# Design review: a minibinder against a DUF1330 domain-containing protein

The starting design was a 77-residue minibinder that rested two helices and their connecting loop against a DUF1330 domain-containing protein from Actinomycetota. All structures and binding effects here are computed estimates, presumably reasonable but never measured.

Target sequence: MAKGYIVARVSVNDPDAYMEYIKNARIAMDKYGATILAAGGKAESLEGDKRDRNVILEFETFDQAKVYFNSPEYQSAREHRAAAGVSEGEFVVIEGVESAH

Starting binder: GEKEARETLERTKDYVKFFVEEGYVEIERDLFLLYLRFVKRKVKRIMEEEKGKLSEKAQEIYKEILAIVEEELKALQ

On the binder's first helix, Tyr15, Phe18 and Phe19 covered a target helix around Met19, Ile22 and Lys23. In the loop, binder Tyr24 met target Ile22 and Arg26, while binder Ile27 and Glu28 reached the target's strands. On the second helix, binder Leu31, Leu34, Tyr35 and Phe38 lay around target Pro15 and Met19. Binder Arg11 and Lys42 formed salt bridges with target Asp16. This design was the first lead.

## 1. Glutamate 28 to glutamine and leucine 31 to serine

Binder Glu28 touched target Ala39 and paired with Arg53, while binder Leu31 nestled against target Tyr18, Met19 and Ile22. The double mutant ranked far worse, and no reliable pose emerged. Losing the charge, the hydrophobic packing or both could have been responsible.

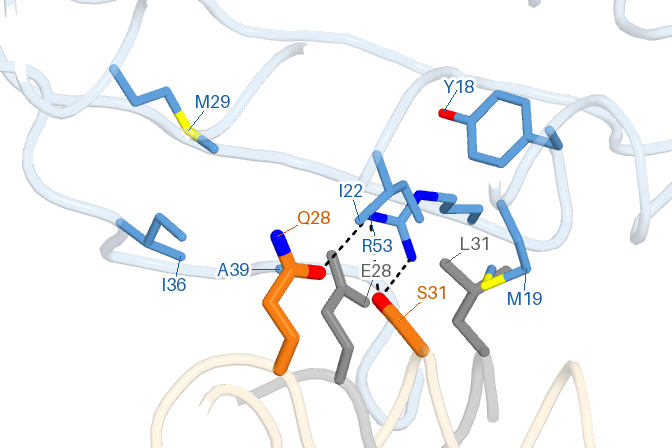
Glutamate 28 to glutamine and leucine 31 to serine, with old side chains gray, new ones orange and target residues, including Tyr18, Met19, Ile22 and Arg53, blue. Throughout, dashed lines are the polar contacts of just the one model drawn; the text follows the consensus of the predictions, so the two can differ.

## 2. Tyrosine 35 to methionine

Tyr35, on the binder's second helix, lay against target Asp16 and Met19. Methionine was predicted to impair binding severely. The binder could not be placed with confidence, perhaps because a slender, flexible side chain supported this patch poorly.

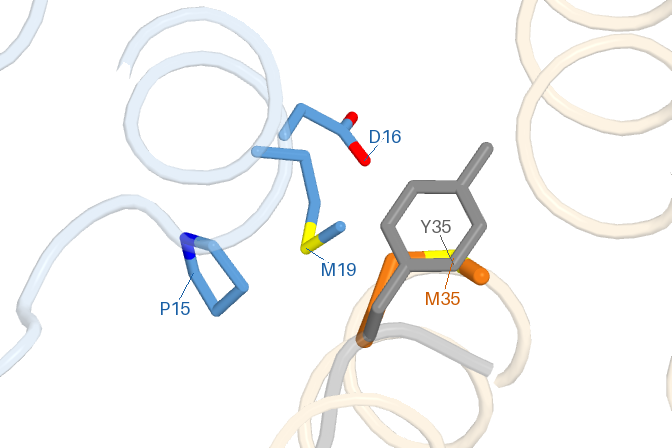
Tyrosine 35 to methionine, beside target Pro15, Asp16 and Met19.

## 3. Phenylalanine 18 to glutamate and glutamate 28 to tryptophan

Binder Phe18 covered target Ile22, Lys23 and Arg26, and binder Glu28 held the salt bridge to target Arg53. Together, the mutations were expected to reduce affinity greatly.

Glu18 retained only target Lys23, now with a salt bridge. Trp28 spread across target Ile22, Arg26, Met29, Ile36, Ala39 and Arg53, and binder Lys42 lost its pairing with target Asp16. The broad new contact apparently could not repay the lost packing and charge pairs, though neither mutation could be blamed alone.

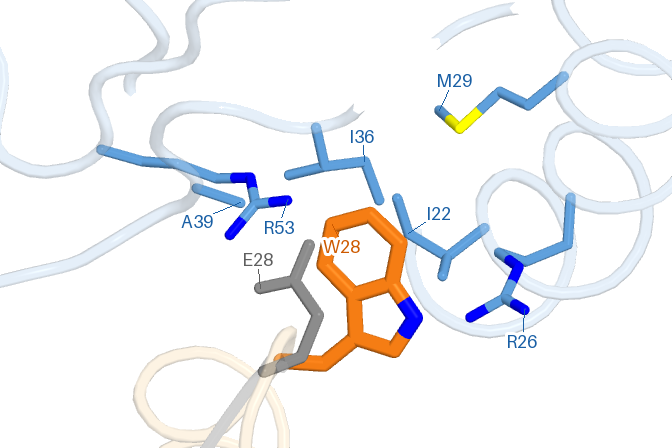
Glutamate 28 to tryptophan, among target Ile22, Arg26, Met29, Ile36, Ala39 and Arg53.

## 4. Phenylalanine 18 to alanine

This mutation reduced the binder's side chain over target Ile22, Lys23 and Arg26 to a methyl group. It ranked much worse and gave no dependable pose. Alanine was probably too short to cover the isoleucine and the nonpolar stems of the lysine and arginine.

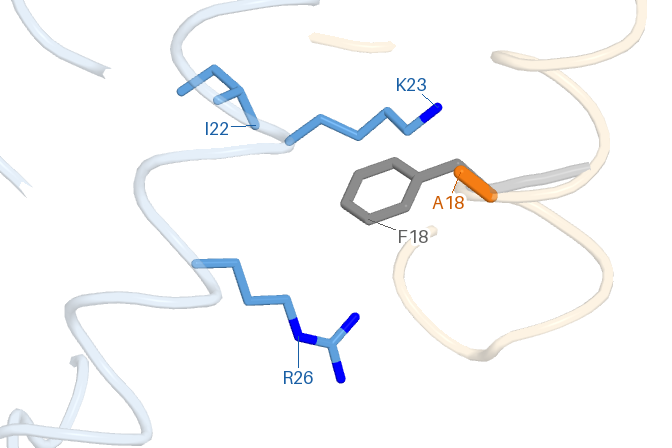
Phenylalanine 18 to alanine, laid onto the earlier design's pose beside target Ile22, Lys23 and Arg26.

## 5. Phenylalanine 18 to tyrosine and tyrosine 35 to leucine

Binder Phe18 sat on target Ile22, Lys23 and Arg26, and binder Tyr35 on target Asp16 and Met19. Predicted binding was about unchanged, so the starting design remained the current lead.

Tyr18 touched target Met19 and Lys23 and hydrogen-bonded to Arg26, while Leu35 met target Pro15 and Met19. Branched leucine may have fitted where methionine had not, although compensation by Tyr18 was also possible.

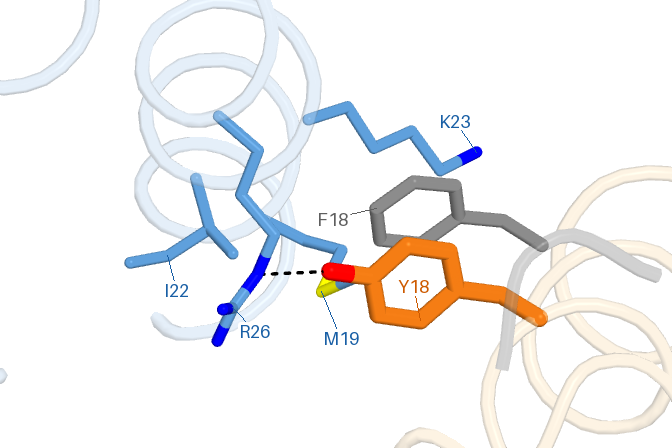
Phenylalanine 18 to tyrosine, with target Met19, Ile22, Lys23 and Arg26.

## 6. Aspartate 30 to asparagine

Asp30, early in the binder's second helix, only grazed the target loop of Gly40, Gly41 and Lys42. The mutation was predicted to improve binding, and this mutant became the current lead. Asn30 formed a hydrogen bond to the backbone of target Gly40. An amide can donate a hydrogen bond where a carboxylate cannot, which plausibly suited this stretch of backbone.

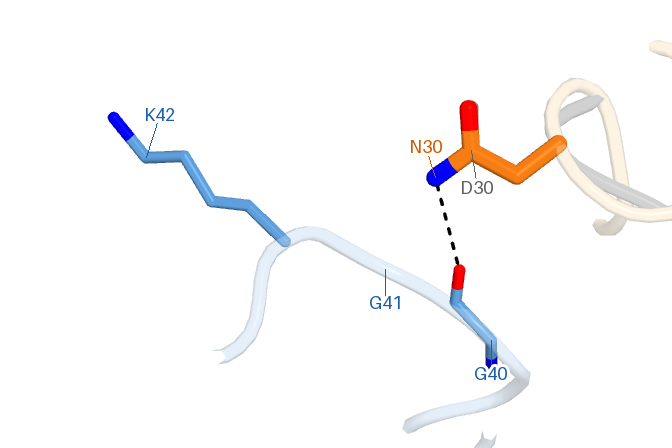
Aspartate 30 to asparagine, next to target Gly40, Gly41 and Lys42.

## 7. Phenylalanine 18 to asparagine and phenylalanine 19 to glycine

In the current lead, binder Phe18 contacted target Lys23 and Arg26, and binder Phe19 contacted target Met19. A large drop in affinity was expected for this mutant, whose placement was uncertain. Removing both rings probably stripped away nonpolar cover, and glycine may also have loosened the helix.

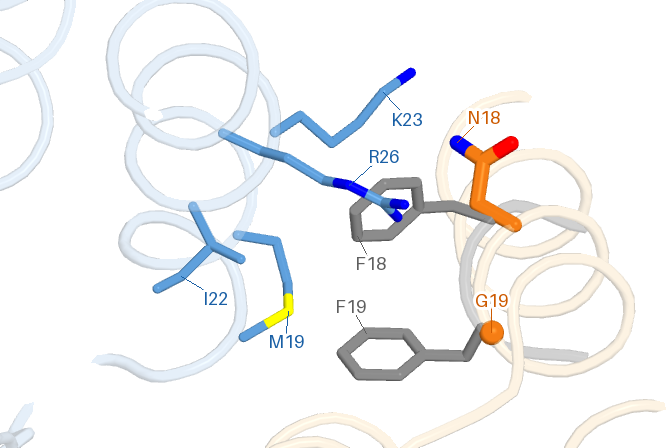
Phenylalanine 18 to asparagine and phenylalanine 19 to glycine, laid onto the earlier design's pose near target Met19, Ile22, Lys23 and Arg26.

## 8. Tyrosine 15 to lysine and tyrosine 35 to proline

Both binder tyrosines touched target Met19, with Tyr15 also hydrogen-bonding to target Glu20 and Tyr35 resting on target Asp16. The pair ranked far worse, without a trustworthy pose. Proline likely disrupted the second helix, but its effect could not be separated from the lysine's.

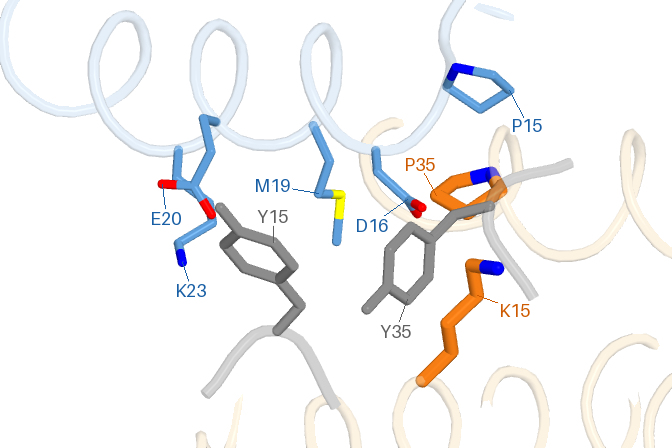
Tyrosine 15 to lysine and tyrosine 35 to proline, with target Pro15, Asp16, Met19, Glu20 and Lys23.

## 9. Leucine 31 to tyrosine

Binder Leu31 occupied the hydrophobic patch of target Tyr18, Met19 and Ile22. Tyrosine ranked about level and was not kept. It preserved those contacts and added hydrogen bonding to the target backbone at Pro15 and Met19, while binder Leu34 lost touch with target Val12. The site seemed to have room for a ring, with gains and losses perhaps cancelling.

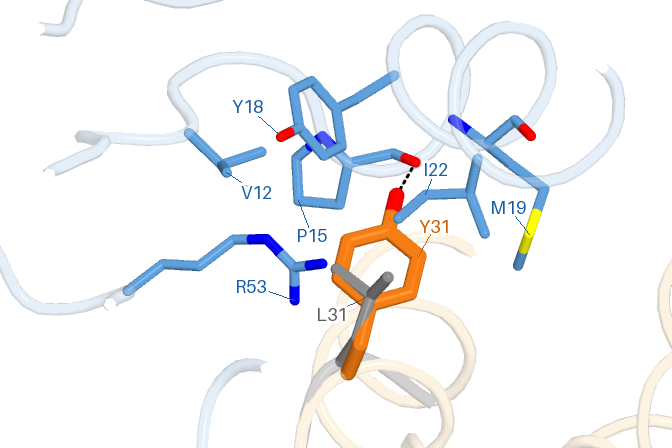
Leucine 31 to tyrosine, among target Val12, Pro15, Tyr18, Met19, Ile22 and Arg53.

## 10. Phenylalanine 38 to proline

Binder Phe38 lay over target Asp14, Pro15 and Asp16, where a loop entered a helix. Proline was predicted to impair binding sharply, leaving no well-defined complex. It probably both removed a broad packing surface and distorted the binder's second helix.

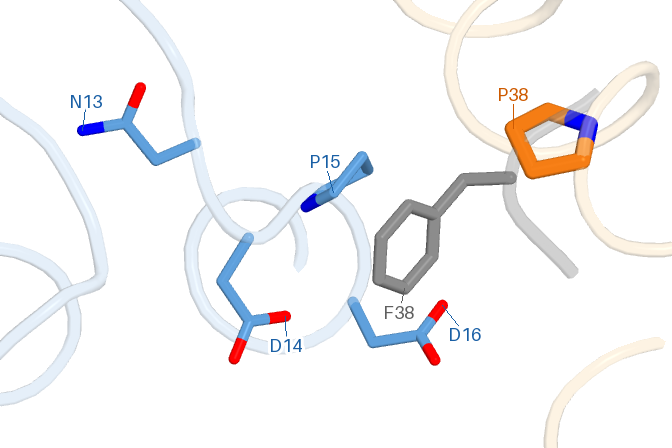
Phenylalanine 38 to proline, beside target Asn13, Asp14, Pro15 and Asp16.

## 11. Glutamate 28 to aspartate and leucine 34 to methionine

Binder Glu28 met target Ala39 and Arg53, and binder Leu34 met target Val12 and Pro15. These mutations were expected to enhance affinity, and both joined Asn30 in the current lead.

Each new residue kept the same partners, and the salt bridge survived. Elsewhere, binder Phe18 regained target Ile22 and binder Leu31 reached target Arg53. The interface may have settled more snugly, but neither mutation was tested alone.

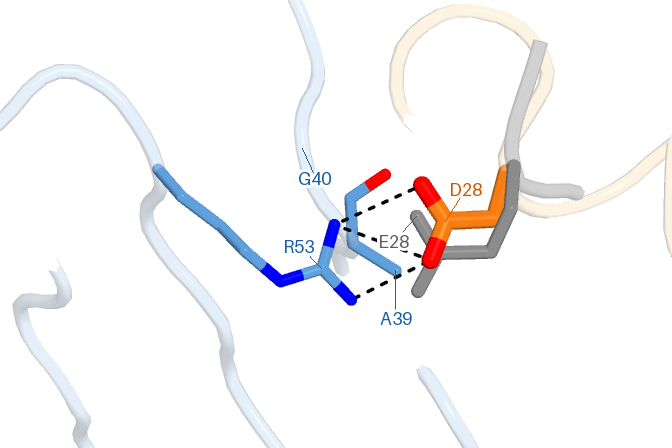
Glutamate 28 to aspartate, with target Ala39, Gly40 and Arg53.

## 12. Valine 39 to methionine

Val39, on the binder's second helix, had no consistent contact with the target. The mutant ranked better and took over as the current lead. Met39 lay against target Asp16, suggesting that its greater length extended the packing at this edge.

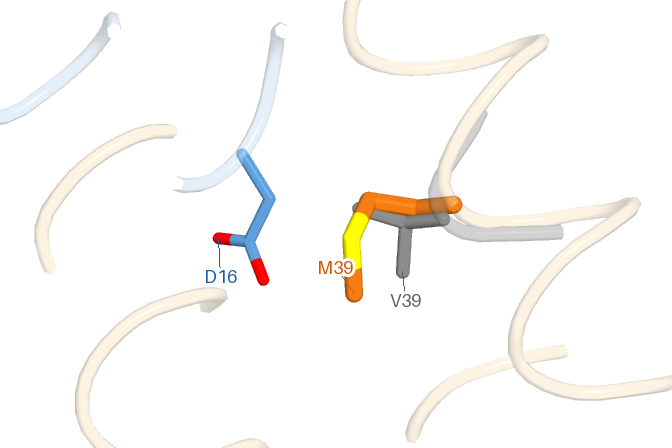
Valine 39 to methionine, near target Asp16.

## 13. Phenylalanine 18 to leucine and methionine 39 to valine

Binder Phe18 spanned target Ile22, Lys23 and Arg26, while binder Met39 touched target Asp16. The combination was predicted to impair binding. Leu18 kept target Lys23 and Arg26 but lost Ile22, and Val39 this time touched target Asp16. The return to valine was a plausible cause, given the previous mutant, although the contacts did not show why.

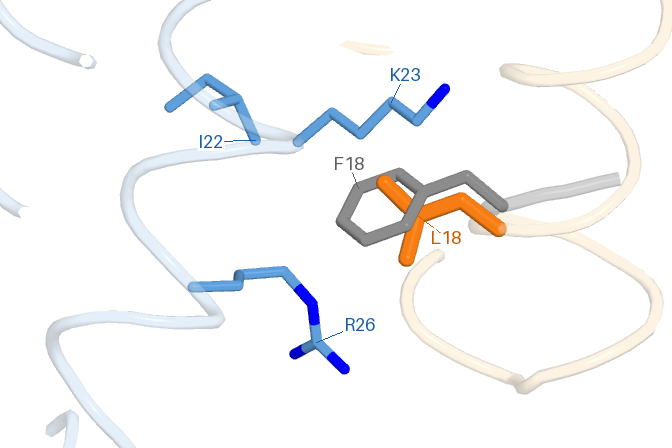
Phenylalanine 18 to leucine, beside target Ile22, Lys23 and Arg26.

## 14. Phenylalanine 18 to leucine

Here the binder's ring over target Ile22, Lys23 and Arg26 was replaced while binder Met39 stayed. Expected affinity held about steady, and the current lead was retained. Leu18 again lost target Ile22, so a sizeable nonpolar group on target Lys23 and Arg26 appeared sufficient. This also pointed to valine 39 as the cause of the preceding decline.

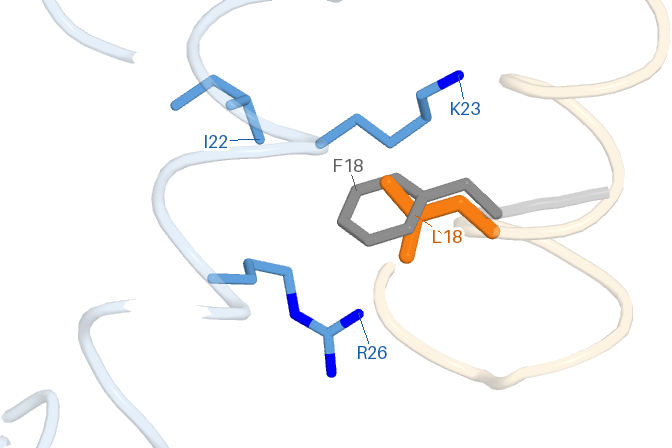
Phenylalanine 18 to leucine, with target Ile22, Lys23 and Arg26.

## 15. Leucine 33 to arginine

Leu33, on the binder's second helix, made no lasting contact with the target. Arginine ranked about the same and was not carried forward. It found no steady partner either, and although binder Tyr35 picked up target Pro15, position 33 seemed to lie outside the interface.

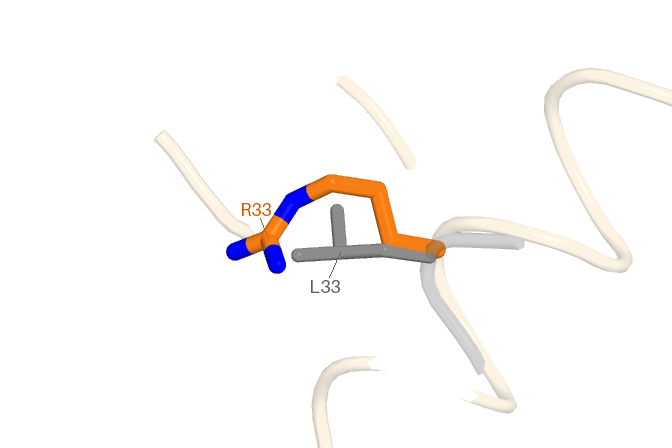
Leucine 33 to arginine, with no target residue close enough to be drawn.

## 16. Aspartate 14 to glutamate

Asp14, on the binder's first helix, formed a salt bridge with target Lys23 but sat near the like charge of target Glu20. Predicted binding hardly moved, and aspartate stayed. Glu14 kept both the attraction and the repulsion, presumably leaving their balance intact.

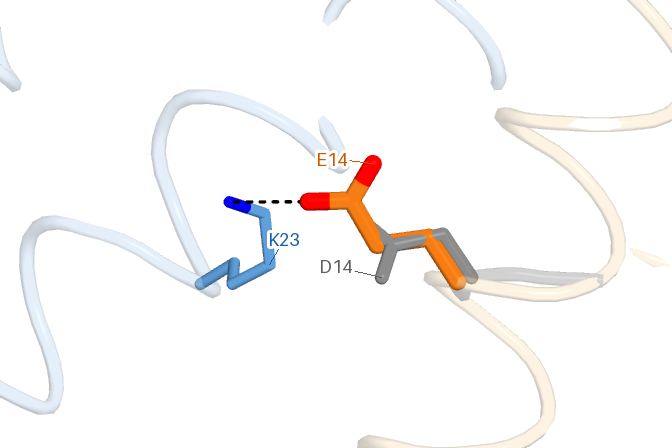
Aspartate 14 to glutamate, next to target Lys23.

## 17. Aspartate 14 to leucine

The same binder aspartate, near target Glu20 and Lys23, was exchanged for a nonpolar residue. This mutant ranked alongside the current lead and did not replace it. Leu14 still touched target Lys23, and relief from repulsion may have offset the lost salt bridge.

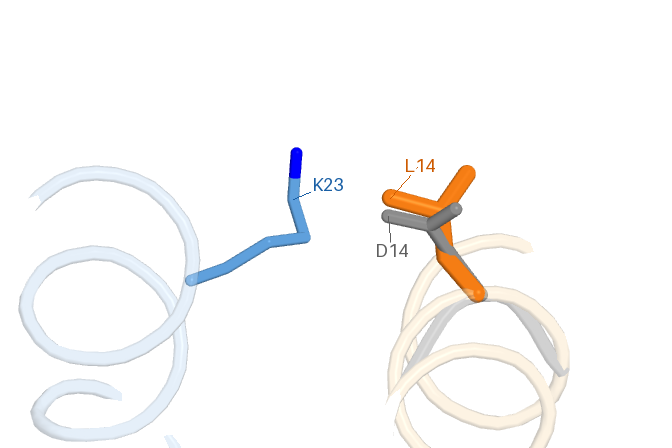
Aspartate 14 to leucine, next to target Lys23.

## The final design and what the target wants

The best design overall was mutant 12, which carried aspartate 30 to asparagine, glutamate 28 to aspartate, leucine 34 to methionine and valine 39 to methionine. It ranked far better than the start, and its interface was predicted with confidence.

Final binder: GEKEARETLERTKDYVKFFVEEGYVEIDRNLFLMYLRFMKRKVKRIMEEEKGKLSEKAQEIYKEILAIVEEELKALQ

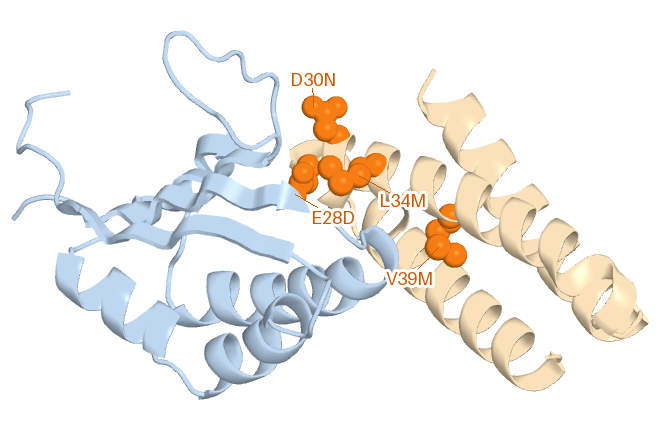
The whole final complex, with the target pale blue, the binder pale orange and side chains that differ from the start as orange spheres.

The predictions favored a broad hydrophobic face over target Pro15, Met19, Ile22 and the stems of Lys23 and Arg26, supplied mainly by binder positions 15, 18, 19, 31, 34, 35 and 38. Position 18 called for nonpolar bulk, with leucine matching phenylalanine, and position 31 took leucine or tyrosine. Position 35 suited tyrosine, or leucine when accompanied by Tyr18. Methionine was preferred to valine at 39.

Around that face, the predictions favored asparagine at binder position 30 for the backbone of target Gly40. Every lead kept an acid at 28 opposite target Arg53, best as aspartate together with binder Met34. Binder Arg11 and Lys42 paired with target Asp16 but were never varied, while positions 14 and 33 tolerated the changes tried.

The predictions argued against alanine at 18, methionine at 35 and proline within the second helix. Polar replacements such as glutamate or asparagine at 18 and serine at 31 also looked best avoided, as did losing the acid at 28 or the rings at 15 and 19, though that evidence came only from double mutants.